The target, an NAD(P)-dependent oxidoreductase from Actinomycetes: MRGADMSEHVSAPGGVVRRVGFIGLGSQGGPMARRIAESGFPTTLWARRPAAVEPFADTPAAVAASPAELGAACDLVCVCVVDDAGVEEVVGGVLPEMAEGGIIAVHSTVHPDTCRRLAERAAARGVDLVDAPVSGGERPRCAGACW

The starting antibody Fv: VH: EVQLQESGPSLVKPSQTLSLTCSVTGDSIEYDAWSWIRKFPGNKLEYMGYIYNEEYIYYHPSLKSRISITRDTSKNQYYLQLNSVTTEDTATYYCARSIMDYWGQGTSVTVSS VL: DIVLTQSPATLSVTPGDSVSLSCRASQSVSFMLHWYQQKSHESPRLLIKYADRLESGIPSRFSGSGSGTDFTLSINSVETEDFGMYFCQQSNKGQYTFGGGTKLEIK

Modelled complex:
Amino acid sequence: MRGADMSEHVSAPGGVVRRVGFIGLGSQGGPMARRIAESGFPTTLWARRPAAVEPFADTPAAVAASPAELGAACDLVCVCVVDDAGVEEVVGGVLPEMAEGGIIAVHSTVHPDTCRRLAERAAARGVDLVDAPVSGGERPRCAGACW
Amino acid sequence: EVQLQESGPSLVKPSQTLSLTCSVTGDSIEYDAWSWIRKFPGNKLEYMGYIYNEEYIYYHPSLKSRISITRDTSKNQYYLQLNSVTTEDTATYYCARSIMDYWGQGTSVTVSS
Amino acid sequence: DIVLTQSPATLSVTPGDSVSLSCRASQSVSFMLHWYQQKSHESPRLLIKYADRLESGIPSRFSGSGSGTDFTLSINSVETEDFGMYFCQQSNKGQYTFGGGTKLEIK
């Protein structure tokens, strides 16, 4: 089942997703983050530029002070930033603070080697990192947790 | 292991500026947010603000007109300035990482003539 | 302004008792609620983050629950080292505030 309703519990290795983080609120990430924030999932946002979170003041979403704080708050962290270097930076902040059983969904297009390296680092901490192409693709492969 | 240590004067006169330094070891301050908190006589805590970077700073509204938080990543330090202090600013001041797991030991500051 | 009201202000117990401390927010803070212990002459110590996540190194007799406006810190079988002040703190939407605290003391 896919759609705007995020009230269903999403099962993933290591547990049930209750809290969703979203990093990267640009042209692609912003609409996805809004759908999640309005879906009934407790949602936490972060963007490199604080002004990017201001449009979400009309939603229930929380705002973290940093990627590390967002990682500590959330069971699923969705990342939609521009490039490989941005993904590596953000994941580097999020991952050390995530609990075992957490999930990082990368919605950015990244080189397969980058995705593999980050997935290996995440697995060492009991965190599952998955590649989840943005809405420009046919269908989301993630279990529906981000959209 | 991350460690934080506050330093600065223990006595400040009313109307002056309180300036404190937090020195951080065991991690770089560049990639996280860093906080100042104070505890008043009577065990009341007040969150003062945090800095993530020079363009991403939060100040508690009650302090906004007189507080400044800055950092120097080359020294791995961040700073508190509180202008125009009064005796009501007498407190123990703490620095802490904003994900709330590491705190300094605290530094006692008295504002008195 | 989000106000956190902690109750009771003082709780007197015998070691071995199980207790619950309350924190109520004046408006929803979602799950962005954290619990600290502070003993005399020490810095605050994080116990529970994000309502229910136990901080590494904290004994499992501590647990947290709640969401929205009503939160509880539970201590199963209080030990002598647990006496001290307990504070809740919220971090929602960048408006960070602390509760007034609960003093846990020996009966």

The site centred on target residues A62 to A73, an alanine-rich loop and helix carrying the acidic E69. The heavy chain reached target W46 and E97, while the light chain extended to R18 and R19. Numbering is sequential along each chain, with no antibody scheme applied. All structures and effects on binding here are a model's predictions, and none was measured.

## Design 1

The model suggested that heavy-chain Y50I + I99Y with light-chain F31E left affinity far lower than at the start. Heavy-chain Y50 had rested on target A65, heavy-chain I99 on E69 and E97, and light-chain F31 on R19, P42 and A73. With no reliable pose for the variant, the loss could not be traced to one substitution.

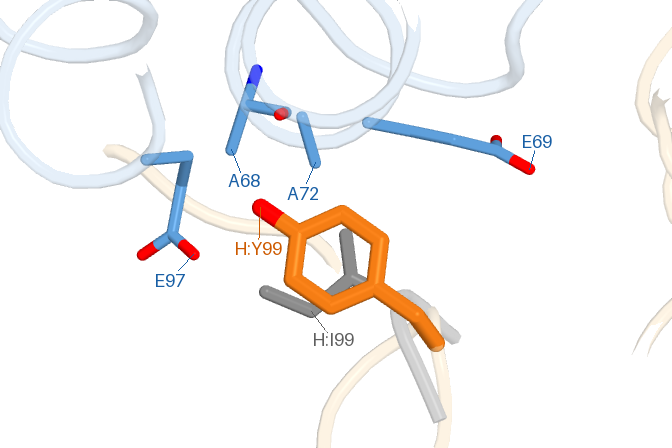
Heavy-chain I99Y near target E69 and E97, with the old side chain gray, the new one orange and target residues blue. Throughout, dashed lines are the polar contacts of just the one model drawn; the text goes by what most predictions agree on, which may be fewer bonds.

## Design 2

Light-chain F31D produced weaker predicted binding. This CDR-L1 aspartate formed a salt bridge with target R19, but the ring's packing was gone, and light-chain Y50 and D52 lost their own bonds to R19. The new charge pair seems to have displaced an existing one while giving up a nonpolar surface.

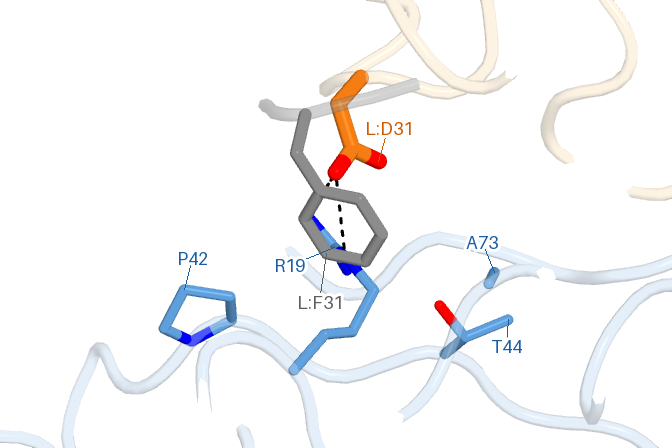
Light-chain F31D with target R19, P42, T44 and A73.

## Design 3

Against the starting Fv, heavy-chain I99F with light-chain F31M was probably the weaker binder. The phenylalanine in CDR-H3 added target A68 to its contacts, but the methionine kept only R19, leaving P42 and A73. Light-chain D52 and K93 also lost polar contacts. A flexible side chain may have covered that patch less well than a ring, though either substitution could have been responsible.

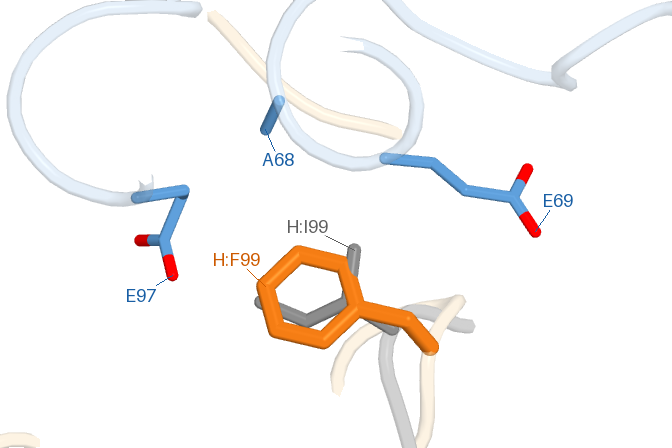
Heavy-chain I99F with target A68, E69 and E97.

## Design 4

All told, heavy-chain S98K with light-chain Y50W + A51W was predicted to bind far more weakly. Light-chain Y50 had lain along target E69, A72 and A73, while light-chain A51 only grazed R19 and heavy-chain S98 grazed E69. Adjacent tryptophans may have overcrowded CDR-L2, but the model gave no dependable structure to check.

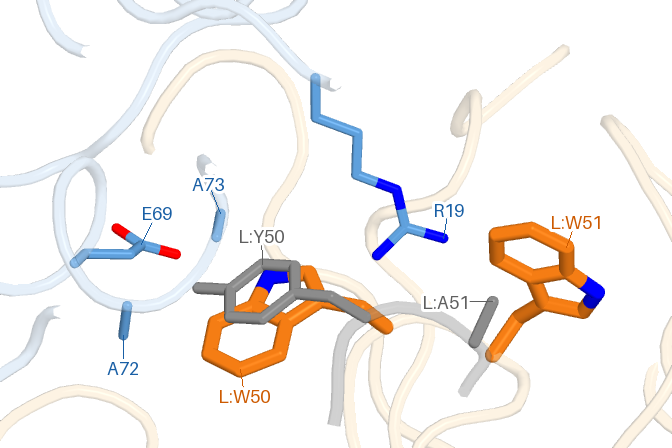
Light-chain Y50W + A51W with target R19, E69, A72 and A73.

## Design 5

The model suggested that light-chain K93Y raised affinity. The CDR-L3 lysine had hydrogen-bonded to the backbone of target T59 and A61. The tyrosine instead packed against target V63, and the two residues formed a main-chain hydrogen bond. Heavy-chain Y56 also gained a hydrogen bond to target W46. Closer seating of the loop plausibly outweighed the lysine's exposed bonds, and this became the best design so far.

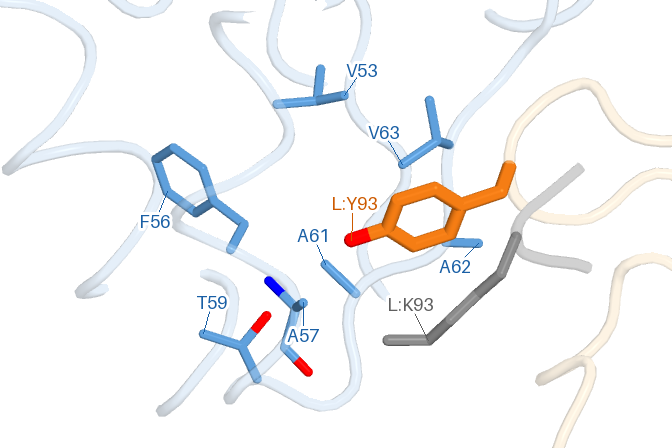
Light-chain K93Y with target T59, A61, V63 and their neighbours.

## Design 6

Heavy-chain A33V with light-chain Y96F produced tighter computed binding. The CDR-H1 valine reached target A65, where alanine had only brushed S66. The CDR-L3 phenylalanine stayed on A65 but lacked the hydroxyl that had bonded to target E69, which gained a hydrogen bond from light-chain Y50. More nonpolar cover around A65 is a reasonable explanation, although the two effects were not separated. Both substitutions were carried forward.

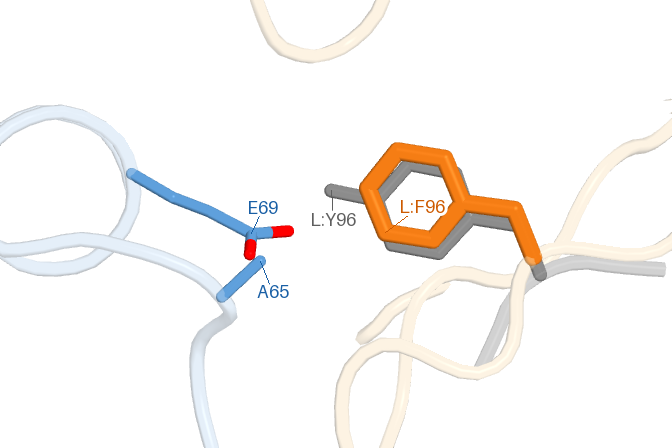
Light-chain Y96F with target A65 and E69.

## Design 7

Versus the best design so far, light-chain F31V + G94L was probably a much weaker binder. The pair shrank the side chain lying on target R19, P42 and A73 and added bulk in CDR-L3, where glycine had scarcely met V63 and A65. The resulting pose was too uncertain to interpret.

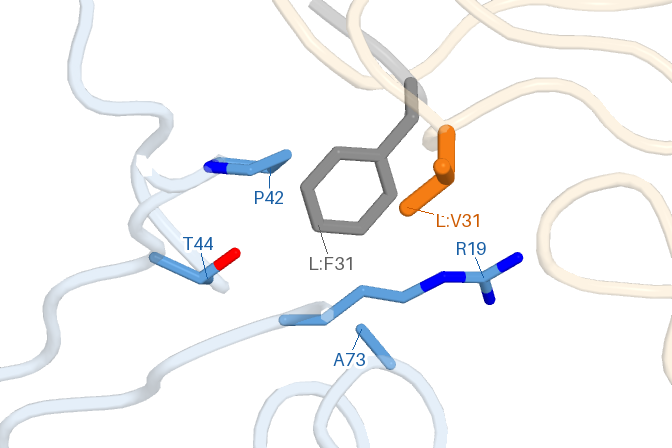
Light-chain F31V with target R19, P42, T44 and A73.

## Design 8

Overall, light-chain R53L + G94L was expected to bind more weakly. The CDR-L2 arginine, though close to the like charges of target R18 and R19, had formed a salt bridge with D75 and hydrogen bonds to the backbone of A72 and A73. Leucine could make none of these. Light-chain L94 did pack on target V63 and A65, but heavy-chain R97 lost its salt bridge to target E97. The lost polar anchors seem the likelier cause.

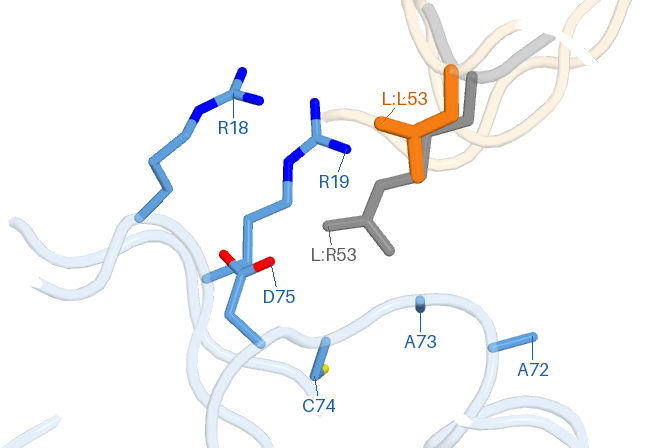
Light-chain R53L with target R18, R19, A72, A73 and D75.

## Design 9

The model suggested that heavy-chain D32F + Y56L with light-chain G94F left affinity about where it was. Heavy-chain F32 gave up a hydrogen bond to target S66, but removed a like-charge approach to E97 and packed on A68, P96 and E97. Heavy-chain L56 still lay on target W46 and P50, and light-chain F94 reached P50, V53, V63 and A65. Lost light-chain contacts with target E69 may have offset the extra packing. None of the three was kept.

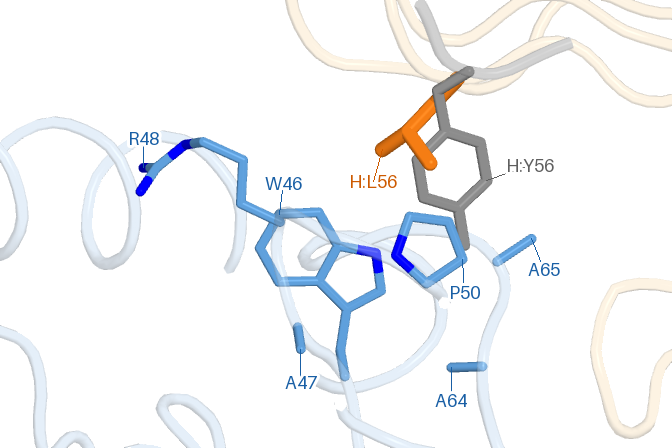
Heavy-chain Y56L with target W46, P50 and nearby residues.

## Design 10

Light-chain F31L + G94L produced far weaker predicted binding, and no trustworthy pose. Leucine at light-chain 94 had been accommodated beside target V63 and A65 in design 8, so suspicion fell mainly on position 31. A branched aliphatic side chain may be a poor substitute for a flat ring against target R19 and P42.

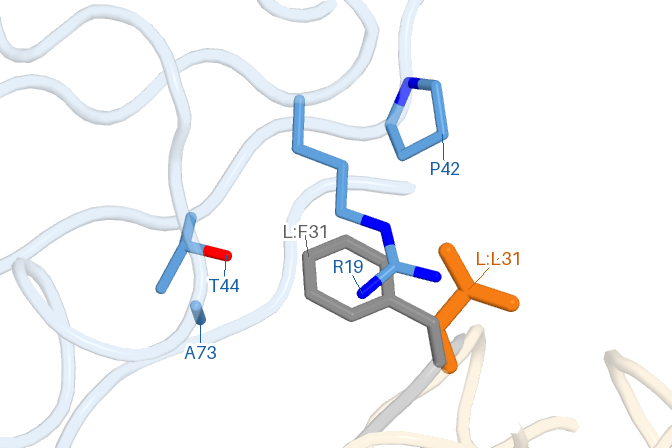
Light-chain F31L with target R19, P42, T44 and A73.

## Design 11

Heavy-chain Y52V with light-chain M32A was probably a far weaker binder than the best design so far. The CDR-H2 tyrosine had covered target W46, S66 and P67, whereas valine hardly reached A65. The CDR-L1 methionine had spanned target T44, A62, A64 and E69, and alanine made no lasting contact. The Fv shifted, losing heavy-chain contacts with target A65 and S66, presumably because two central supports had been shortened together.

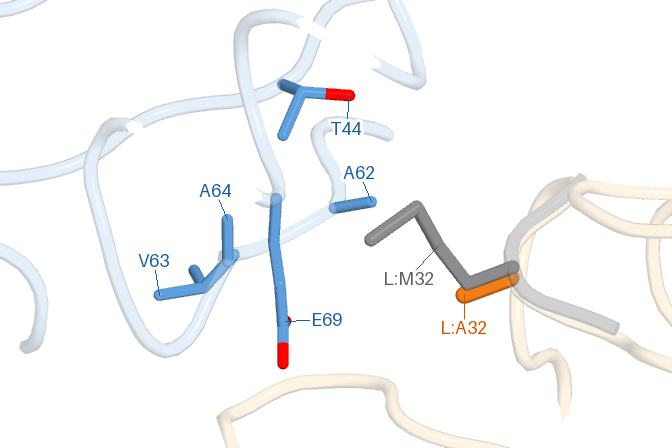
Light-chain M32A with target T44, A62, A64 and E69.

## Design 12

All told, light-chain Y50M + S91P + G94T was modelled as binding far more weakly. The methionine preserved the tyrosine's packing on target E69, A72 and A73, but not its hydrogen bonds to E69. Proline removed the serine's hydrogen bond to that same glutamate, while threonine rested on target A65. Depriving E69 of both partners may have been costly, and proline may also have strained CDR-L3.

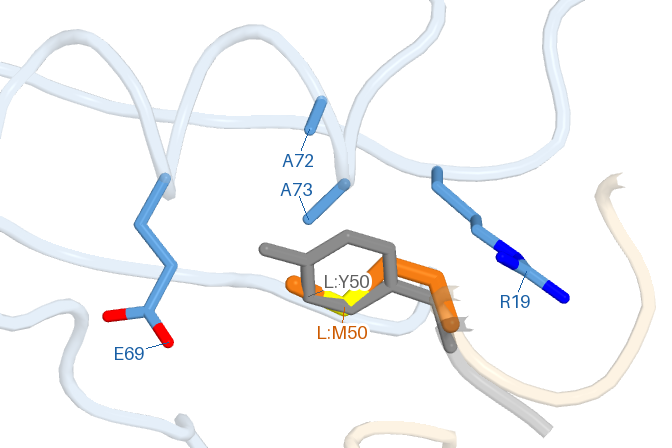
Light-chain Y50M with target R19, E69, A72 and A73.

## Design 13

The model suggested that light-chain S30D + S91T lowered affinity. The threonine kept the hydrogen bond to target E69, and the aspartate lay against A62, which serine had only skimmed. Nearby, light-chain F31 lost target A73 and light-chain D52 lost its salt bridge to R18. These modest changes did not clearly explain the result.

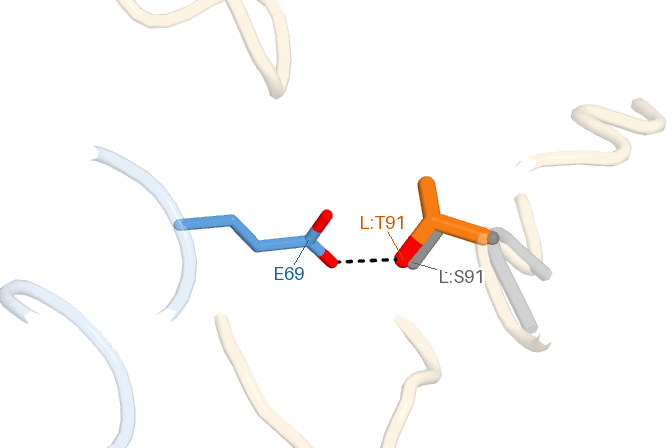
Light-chain S91T with target E69.

## Design 14

Heavy-chain N53Y with light-chain Y50M + Q95R produced tighter predicted binding. The CDR-H2 tyrosine hydrogen-bonded to the backbone of target R48, where asparagine had made no stable contact, and heavy-chain Y56 gained packing on R48. Light-chain M50 again kept the helix packing and the main-chain bond to target R19, without hydrogen-bonding to E69. Light-chain 95 had no persistent contact before or after.

The new hold on R48 could explain the gain, though it was not isolated. Methionine was evidently tolerable here, pointing to S91P, G94T or the combination as the trouble in design 12. All three substitutions entered the best design so far.

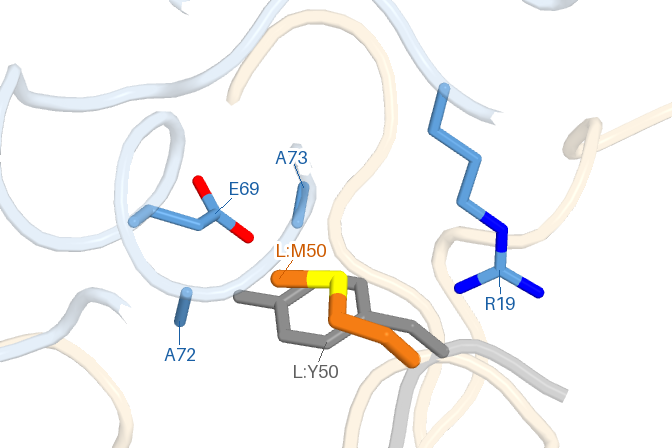
Light-chain Y50M beside target R19, E69, A72 and A73.

## Design 15

Versus the best design so far, light-chain F31Y was probably an equally good binder. The ring stayed on target R19 and P42, trading contact with A73 for a hydrogen bond to T44. That fitted a preference for an aromatic ring, with no net benefit from the hydroxyl. Phenylalanine was retained.

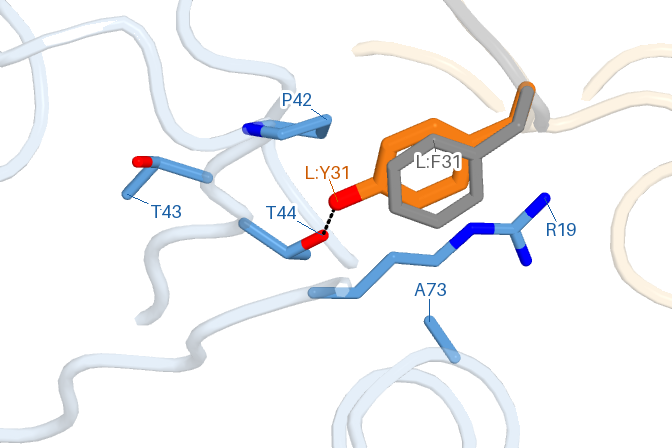
Light-chain F31Y with target R19, P42, T44 and A73.

## Design 16

Taken together, heavy-chain I99V with light-chain S30V + Y93N was predicted to bind about as before. Heavy-chain V99 still touched target E69, and light-chain V30 packed on A62. Light-chain N93 preserved both the packing and the main-chain bond with target V63, suggesting that the gain in design 5 owed more to loop placement than to the ring. These substitutions were not adopted.

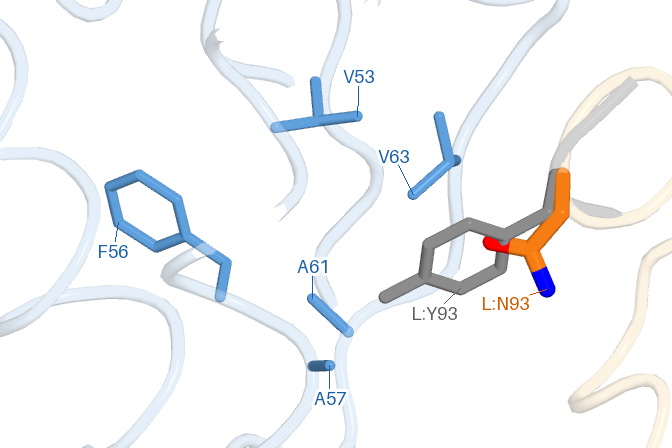
Light-chain Y93N with target V63 and the surrounding residues.

## Design 17

The model suggested that heavy-chain Y50I with light-chain S91R + Y93L left affinity far lower. The replaced residues had contacted target A65, E69 and V63, respectively, and no credible pose emerged. Arginine might complement E69 in charge yet be too long for a serine's space. Heavy-chain Y50I had also appeared in design 1, but was never tested alone.

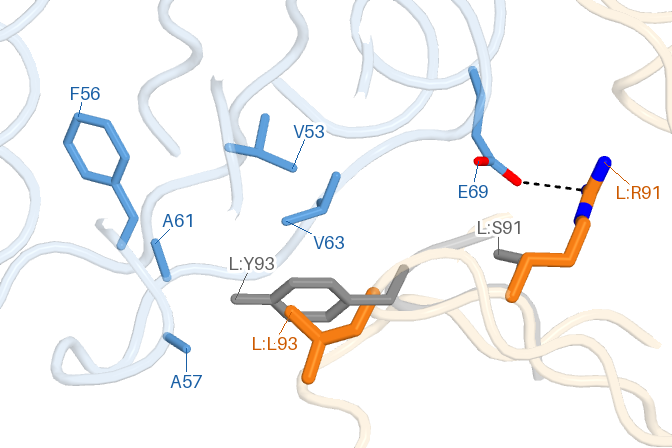
Light-chain Y93L + S91R with target V63, E69 and nearby residues.

## The final design

The overall best was design 14, carrying heavy-chain A33V + N53Y and light-chain Y50M + K93Y + Q95R + Y96F. It was predicted to bind far better than the starting Fv, with a confidently modelled interface.

Its sequence: VH: EVQLQESGPSLVKPSQTLSLTCSVTGDSIEYDVWSWIRKFPGNKLEYMGYIYYEEYIYYHPSLKSRISITRDTSKNQYYLQLNSVTTEDTATYYCARSIMDYWGQGTSVTVSS VL: DIVLTQSPATLSVTPGDSVSLSCRASQSVSFMLHWYQQKSHESPRLLIKMADRLESGIPSRFSGSGSGTDFTLSINSVETEDFGMYFCQQSNYGRFTFGGGTKLEIK

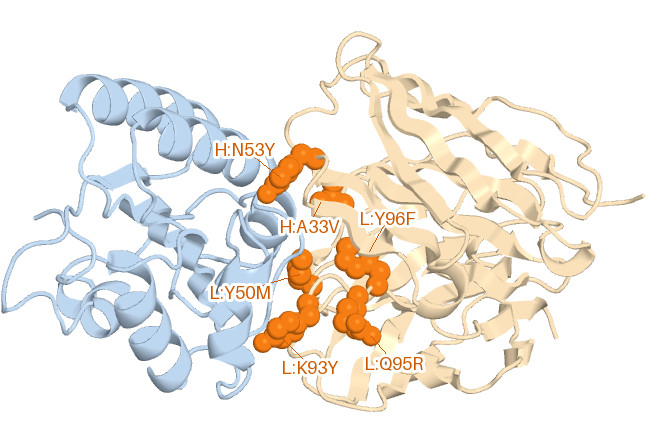
The final complex, with the target pale blue, the binder pale orange and side chains that differ from the start as orange spheres.

## What the target wants

The predictions favored nonpolar cover over the target's central loop and helix. Heavy-chain V33 and Y50 and light-chain F96 surrounded target A65, light-chain M32 spanned T44 to E69, and heavy-chain Y52 and Y56 lay on W46. Light-chain 31 did best as phenylalanine or tyrosine against target R19 and P42, while light-chain 50 could cover the helix with tyrosine or methionine.

The favored polar contacts were a main-chain bond from light-chain 93, as tyrosine or asparagine, to target V63, a small hydroxyl at light-chain 91 for E69, and heavy-chain Y53 reaching the R48 backbone. At the edges, light-chain D52 paired with target R19, light-chain R53 with D75, and heavy-chain R97 with E97.

The predictions argued against replacing the ring at light-chain 31, even with an acid that pairs with target R19. More tentatively, since these changes came in combinations, they disfavored shortening heavy-chain Y52 or light-chain M32, replacing heavy-chain Y50 with isoleucine, removing light-chain R53, crowding CDR-L2 with tryptophans, and putting proline or arginine at light-chain 91.